The target is the DUF7344 domain-containing protein from Halobacteria.

Target sequence: MTQQQLYPREIDDLLNLIANHRRRSVLSYFRDSTADVTSVSTLANEISDQCPGDAERVARQLHHSALPRLADAGVVDYDARSNVVQYRGHTELEILLDGIADL
Starting binder sequence: MSEEEVRRFIRKQFRMVMKWLKEDAGEEELDEEAEAALASRAYRRVEPSMLRLVAVIEKKQQNQ

Every structure and binding effect described here comes from computation; none was measured.

What happens when the binder's Arg11, in its first helix, becomes aspartate (R11D)? The starting design has no settled modelled pose, so what Arg11 touches cannot be said. The change is predicted to improve binding by a large margin, and R11D is carried forward. The model now places the binder with confidence, yet Asp11 itself has no lasting contact with the target. The gain therefore isn't explained by a new contact at this position; the swap of positive for negative charge may act indirectly.

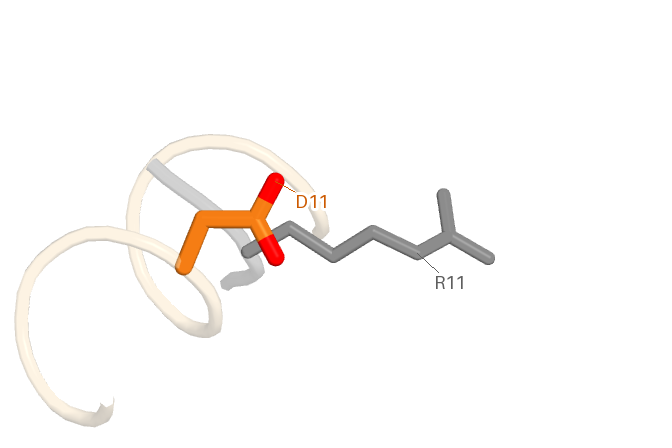
Close-up of R11D, with the old side chain in gray and the new one in orange; no target residue is close enough to be drawn. The close-ups each come from a single predicted structure, whose polar contacts are dashed; the description keeps to bonds found in a majority of the models.

Glu27 lies in the loop between the binder's helices and makes no lasting contact with the target. What does E27L do, trading a charged side chain for a greasy one? It is predicted to weaken binding greatly, so Glu27 stays. The model no longer finds a trustworthy pose. Since Glu27 wasn't touching the target, the contacts don't say why.

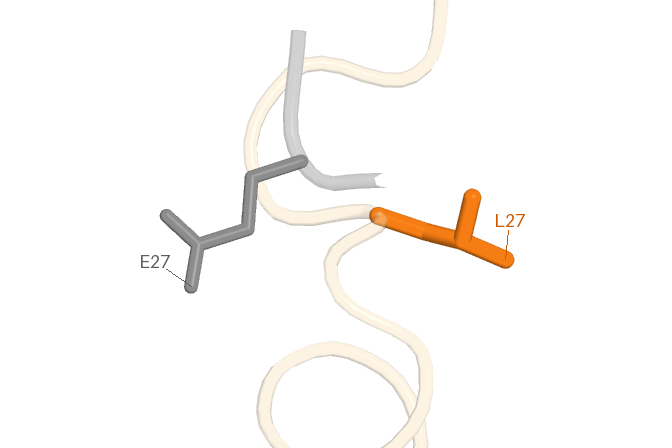
Close-up of E27L; no target residue is close enough to be drawn.

Three changes in the second helix come together: S49F, R52A and V54Y. Ser49 hydrogen-bonds to the backbone of the target's Ile95, Arg52 grazes that same residue, and Val54 lightly touches the target's Ile11. How does the trio fare? Predicted affinity is far lower, and the trio is dropped. No dependable pose remains to show new contacts. Phe49 is much larger than serine and cannot make its side-chain hydrogen bond, which may contribute, but the three changes are not separated.

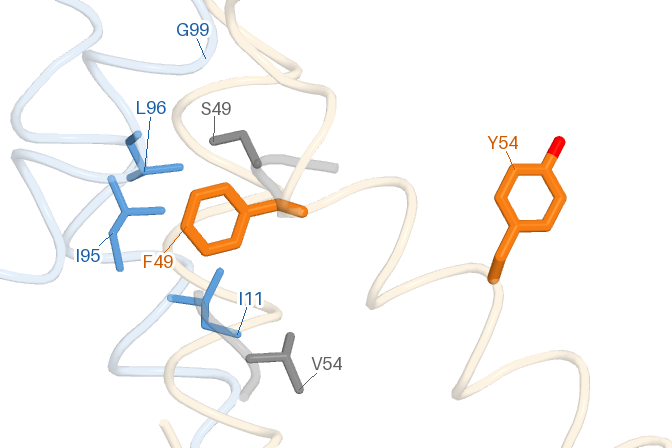
Close-up of S49F and V54Y, laid onto the earlier design's pose, with the target's Ile11, Ile95, Leu96 and Gly99.

Arg41, in the second helix, only just reaches the target's Leu103. Would a large aromatic do more there, as in R41W? The change is predicted to destabilize the complex severely, and Arg41 is kept. The model loses its confident placement, so Trp41 has no contacts that can be relied on. So slight an original contact doesn't account for so large a drop.

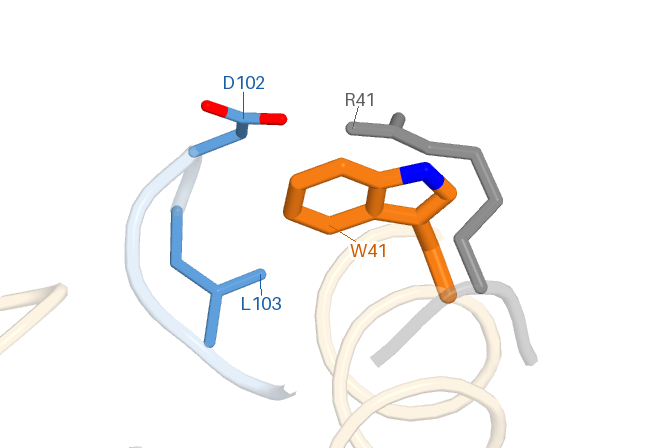
Close-up of R41W, with the target's Asp102 and Leu103.

Gln13, in the first helix, packs against the target's Leu15, and the target's acidic Asp12 is close by. What does a positive charge bring, in Q13K? It is predicted to impair binding, and Gln13 stays. Lys13 does form a salt bridge with the target's Asp12 and still packs on Leu15. However, the binder's neighbouring Lys12 loses its own salt bridge with Asp12, so the new charge probably replaces an attraction more than it adds one.

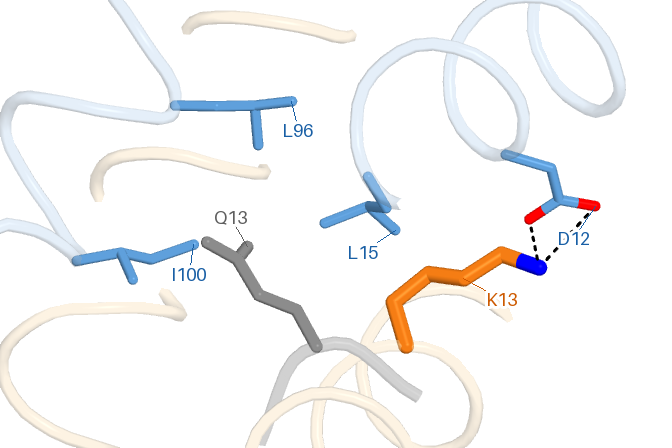
Close-up of Q13K, with the target's Asp12, Leu15, Leu96 and Ile100.

Another design combines F9A, L21I and V54F. In the first helix, Phe9 packs against the target's Pro8, Ile11 and Asp12, and Leu21 against its Leu103; in the second, Val54 brushes Ile11. Does the set help or hurt? It is predicted to weaken binding greatly, and none of it is kept. No reliable pose is left. Alanine has far less greasy surface than the phenylalanine it replaces, a likely contributor, though the trial can't assign the blame.

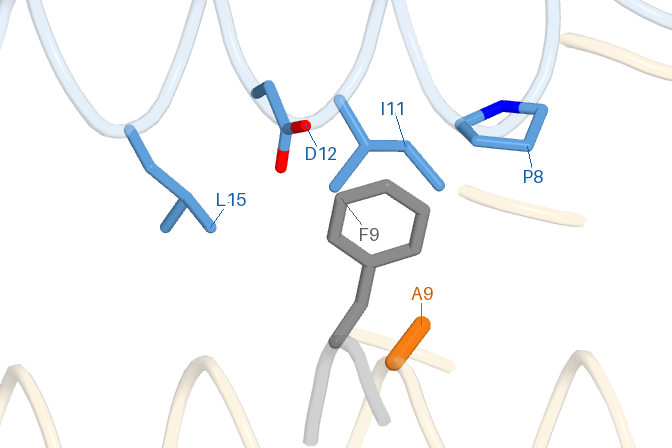
Close-up of F9A, with the target's Pro8, Ile11, Asp12 and Leu15.

Now Ser49 is changed alone, to alanine (S49A). The serine side chain hydrogen-bonds to the backbone of the target's Ile95. How much does that matter? Predicted affinity is lower, so serine remains in the best design so far. Ala49 only grazes the target's Ile95 and Gly99. Alanine has no polar group in its side chain, so the lost hydrogen bond is a reasonable explanation.

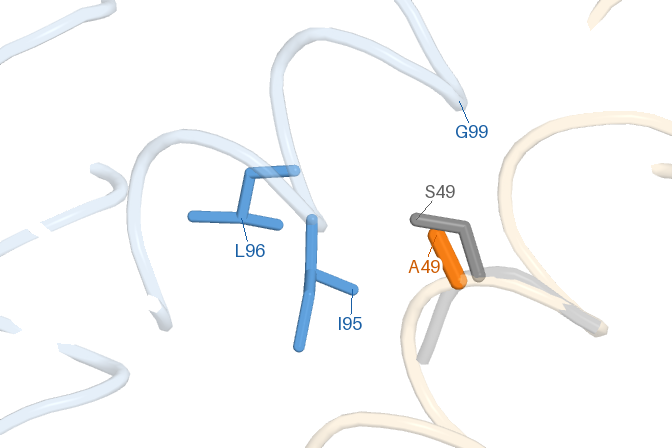
Close-up of S49A, with the target's Ile95, Leu96 and Gly99.

What of R45K, L53F and Q61R, all in the second helix? Arg45 hydrogen-bonds to the backbone of the target's Asp98 and Ala101 and packs on Gly99 and Leu103. Leu53 packs among the target's Ile11, Leu14, Glu92 and Leu96, while Gln61 lies against its Tyr7. Together the changes are predicted to impair binding badly, and all three are rejected. Lys45 keeps only the packing on Leu103. Phe53 gains Ile95 but loses Leu14, and Arg61 leaves Tyr7 for the target's Gln5. Lysine has fewer hydrogen-bonding groups than arginine, which may be part of the cost, but no single change can be blamed.

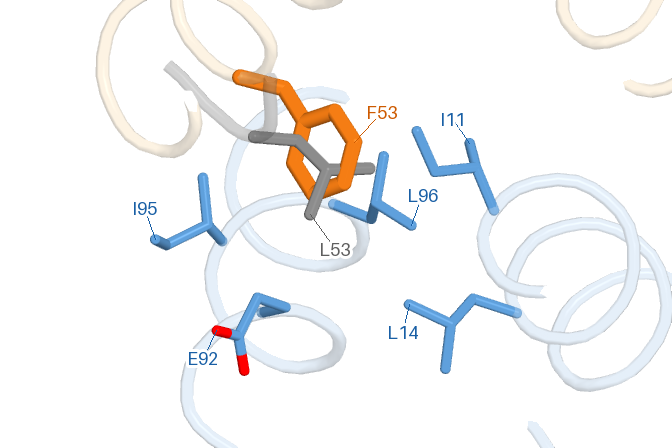
Close-up of L53F, with the target's Ile11, Leu14, Glu92, Ile95 and Leu96.

Consider F9P, Q13T and K60A together. Phe9 packs on the target's Pro8, Ile11 and Asp12; Gln13 on its Leu15; and Lys60, in the second helix, forms salt bridges with its Glu10 and Glu92. Is the result stronger or weaker? The trio is predicted to destabilize the complex, and the best design so far is unchanged. Pro9 holds on to Ile11 alone, Thr13 still packs on Leu15, and Ala60 has no lasting contact. Removing lysine's positive charge from beside two acidic residues probably hurts, though the other changes may hurt too.

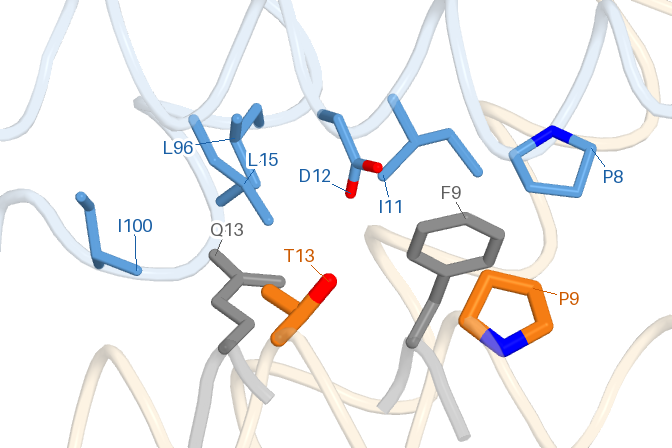
Close-up of F9P and Q13T, with the target's Pro8, Ile11, Asp12, Leu15, Leu96 and Ile100.

Glu5, in the first helix, lightly touches the target's Pro8. E5D keeps the negative charge but shortens the side chain. Does so small a change register? Yes: it is predicted to weaken binding, and glutamate stays. Asp5 touches Pro8 just as lightly as before. Elsewhere, the binder's Lys60 loses its salt bridge with the target's Glu10, but how a change at position 5 would cause that is not clear from the contacts.

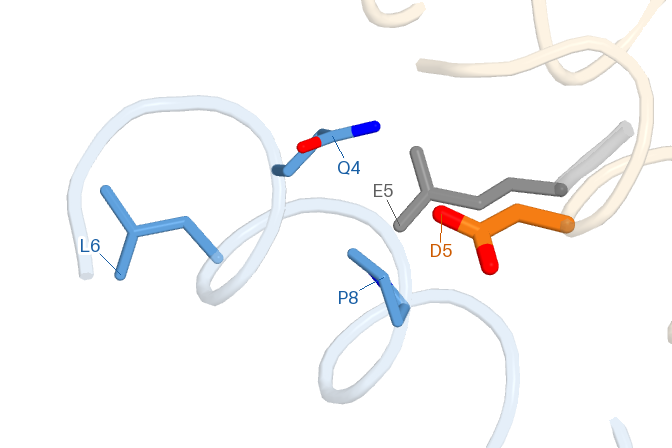
Close-up of E5D, with the target's Gln4, Leu6 and Pro8.

What if E5Y, L21Y and S49G are made at once? Glu5 skims the target's Pro8, Leu21 packs on its Leu103, and Ser49 hydrogen-bonds to the backbone of its Ile95. Predicted affinity is much lower, and the three are discarded. The model has no firm pose to offer. Glycine has no side chain to replace serine's hydrogen bond, one plausible cost among three changes that remain untested separately here.

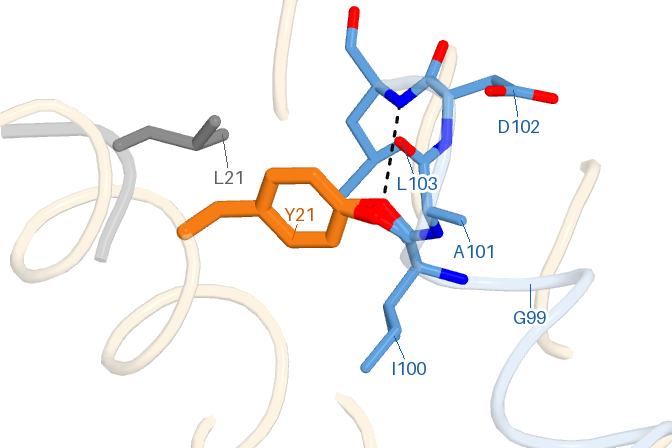
Close-up of L21Y, with the target's Gly99, Ile100, Ala101, Asp102 and Leu103.

E5D returns, this time with F9K and V46A. Glu5 makes its light contact with the target's Pro8, Phe9 packs on Pro8, Ile11 and Asp12, and Val46, in the second helix, just meets Gly99. What is the combined effect? The design is predicted to lose a great deal of binding strength, and nothing is carried forward. Its pose can't be trusted, so new contacts can't be read. Lysine puts a charge where an aromatic side chain had packed against greasy residues, which may be a poor exchange, but the trial doesn't isolate it.

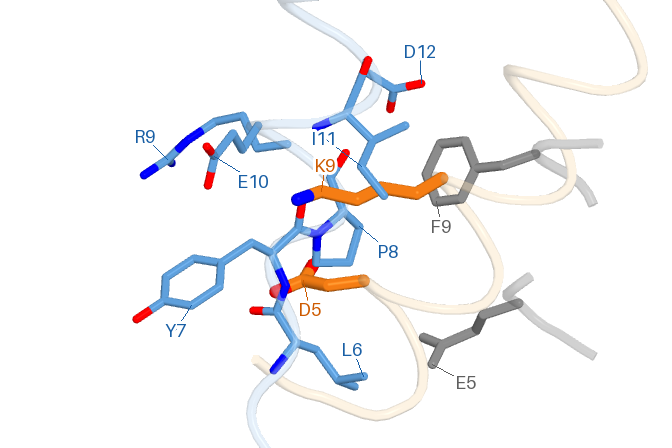
Close-up of F9K and E5D, laid onto the earlier design's pose, with the target's Leu6, Tyr7, Pro8, Arg9, Glu10, Ile11 and Asp12.

Try K12R, Q13L and Q61H. Lys12 forms a salt bridge with the target's Asp12 and packs on its Leu15; Gln13 also packs on Leu15, and Gln61 on Tyr7. Does the trio gain or lose? It is predicted to strengthen binding, and all three changes are carried forward. Arg12 keeps both contacts and adds a hydrogen bond to the target's Asn16. Leu13 stays against Leu15, while His61 keeps Tyr7 and adds a hydrogen bond to Glu10. The extra polar contacts, made without giving up the old ones, are a likely source of the gain, but the share due to each change is unknown.

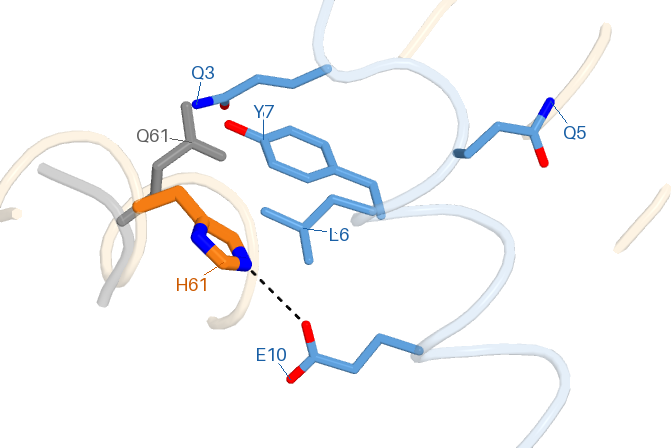
Close-up of Q61H, with the target's Gln3, Gln5, Leu6, Tyr7 and Glu10.

On this updated design, F9L, E47R and S49A are combined. Phe9 now packs on the target's Pro8, Ile11 and Leu15. Glu47, in the second helix, has no lasting contact, and Ser49 still hydrogen-bonds to the backbone of Ile95. Which way does it go? The trio is predicted to improve binding, and it is kept. Leu9 packs on Pro8 and Ile11, Arg47 still touches nothing steadily, and Ala49 only skims Ile95 and Gly99. Elsewhere, the binder's Arg8 gains a salt bridge with the target's Asp12, and Met1 and Glu5 pack on Pro8. These gains may outweigh the lost serine hydrogen bond, though the trial can't say which change brings them.

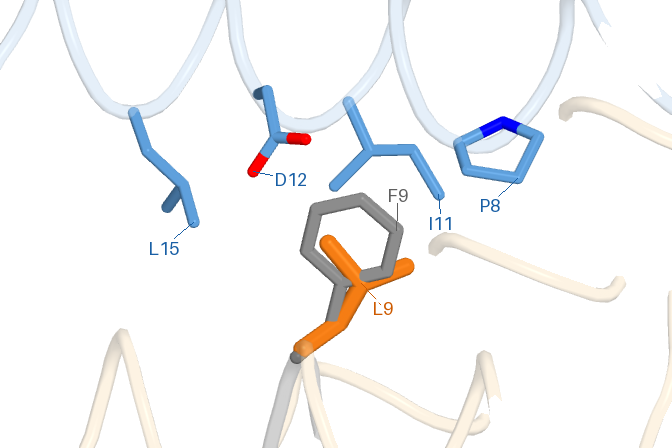
Close-up of F9L, with the target's Pro8, Ile11, Asp12 and Leu15.

How do A42K, I57A and K60H do together in the second helix? Ala42 lightly meets the target's Leu103; Ile57 packs among Tyr7, Glu10, Ile11 and Glu92; Lys60 forms salt bridges with Glu10 and Glu92. The set is predicted to destabilize the complex severely, and it is dropped. The confident pose disappears. Alanine offers much less greasy surface than isoleucine, which probably matters, but the other two changes may share the blame.

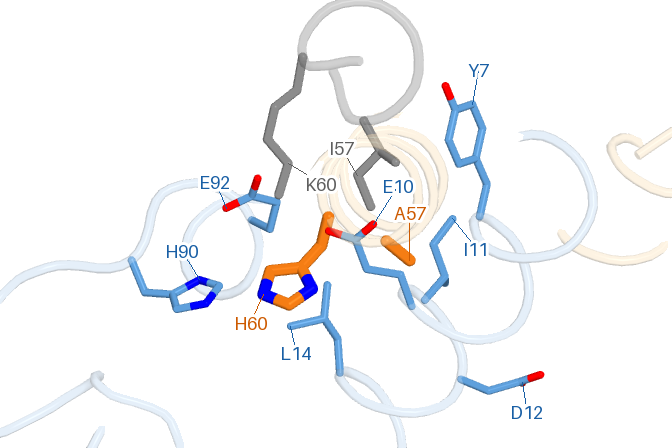
Close-up of I57A and K60H, laid onto the earlier design's pose, with the target's Tyr7, Glu10, Ile11, Asp12, Leu14, His90 and Glu92.

And R12K, A42K and I57V? Arg12 has a salt bridge with the target's Asp12, hydrogen bonds to that residue's backbone and to Asn16, and packing on Leu15. Ala42 barely meets Leu103, and Ile57 packs on Tyr7, Glu10, Ile11 and Glu92. Predicted affinity falls sharply, and the changes are not kept. Lys12 loses only the hydrogen bond to Asp12's backbone, and Lys42 now packs on Leu103, where the binder's Leu21 and Arg41 no longer do. Val57 retains just Tyr7 and Ile11, perhaps because it is smaller, but the cause of the fall isn't isolated.

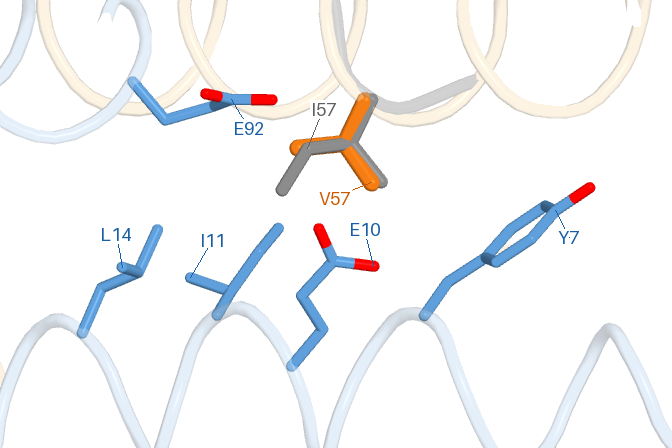
Close-up of I57V, with the target's Tyr7, Glu10, Ile11, Leu14 and Glu92.

The overall best is therefore the design carrying R11D, K12R, Q13L, Q61H, F9L, E47R and S49A, with a far higher predicted affinity than the start.

Final binder sequence: MSEEEVRRLIDRLFRMVMKWLKEDAGEEELDEEAEAALASRAYRRVRPAMLRLVAVIEKKHQNQ

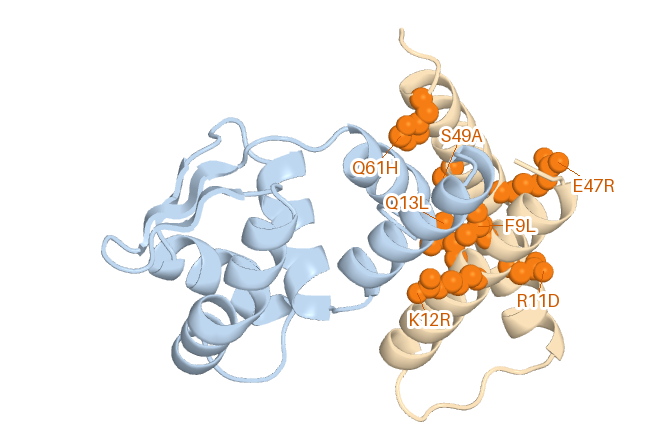
The whole final complex, with the target in pale blue, the binder in pale orange, and the side chains that differ from the start as orange spheres.

What does this target want from a binder? The predictions favor two helices that set greasy side chains against its Pro8, Ile11, Leu14, Leu15 and Leu96. Binder positions 9, 13, 50, 53 and 57 do this in the final model. Leucine serves at 9 and 13, and isoleucine at 57; smaller or charged replacements at 9 and 57 appear only in losing combinations, so their separate costs are uncertain. Trp20 and Leu21 extend the packing toward Ile100 and Leu103.

Around this greasy core, positive charge suits the target's acidic residues: Arg8 and Arg12 pair with Asp12, and Lys60 with Glu10 and Glu92. More charge isn't automatically better, as Q13K shows. Arg45 is worth keeping for its hydrogen bonds to the backbone near the target's end, and His61 for its contacts with Tyr7 and Glu10. Position 49 depends on its setting: alanine is predicted to be worse than serine when changed alone, yet it belongs to a later trio that gains.

Finally, the predictions advise care even where contact is slight or absent. R11D helps greatly, while E27L and R41W cost a great deal and E5D a more moderate amount, and the contacts explain none of these well.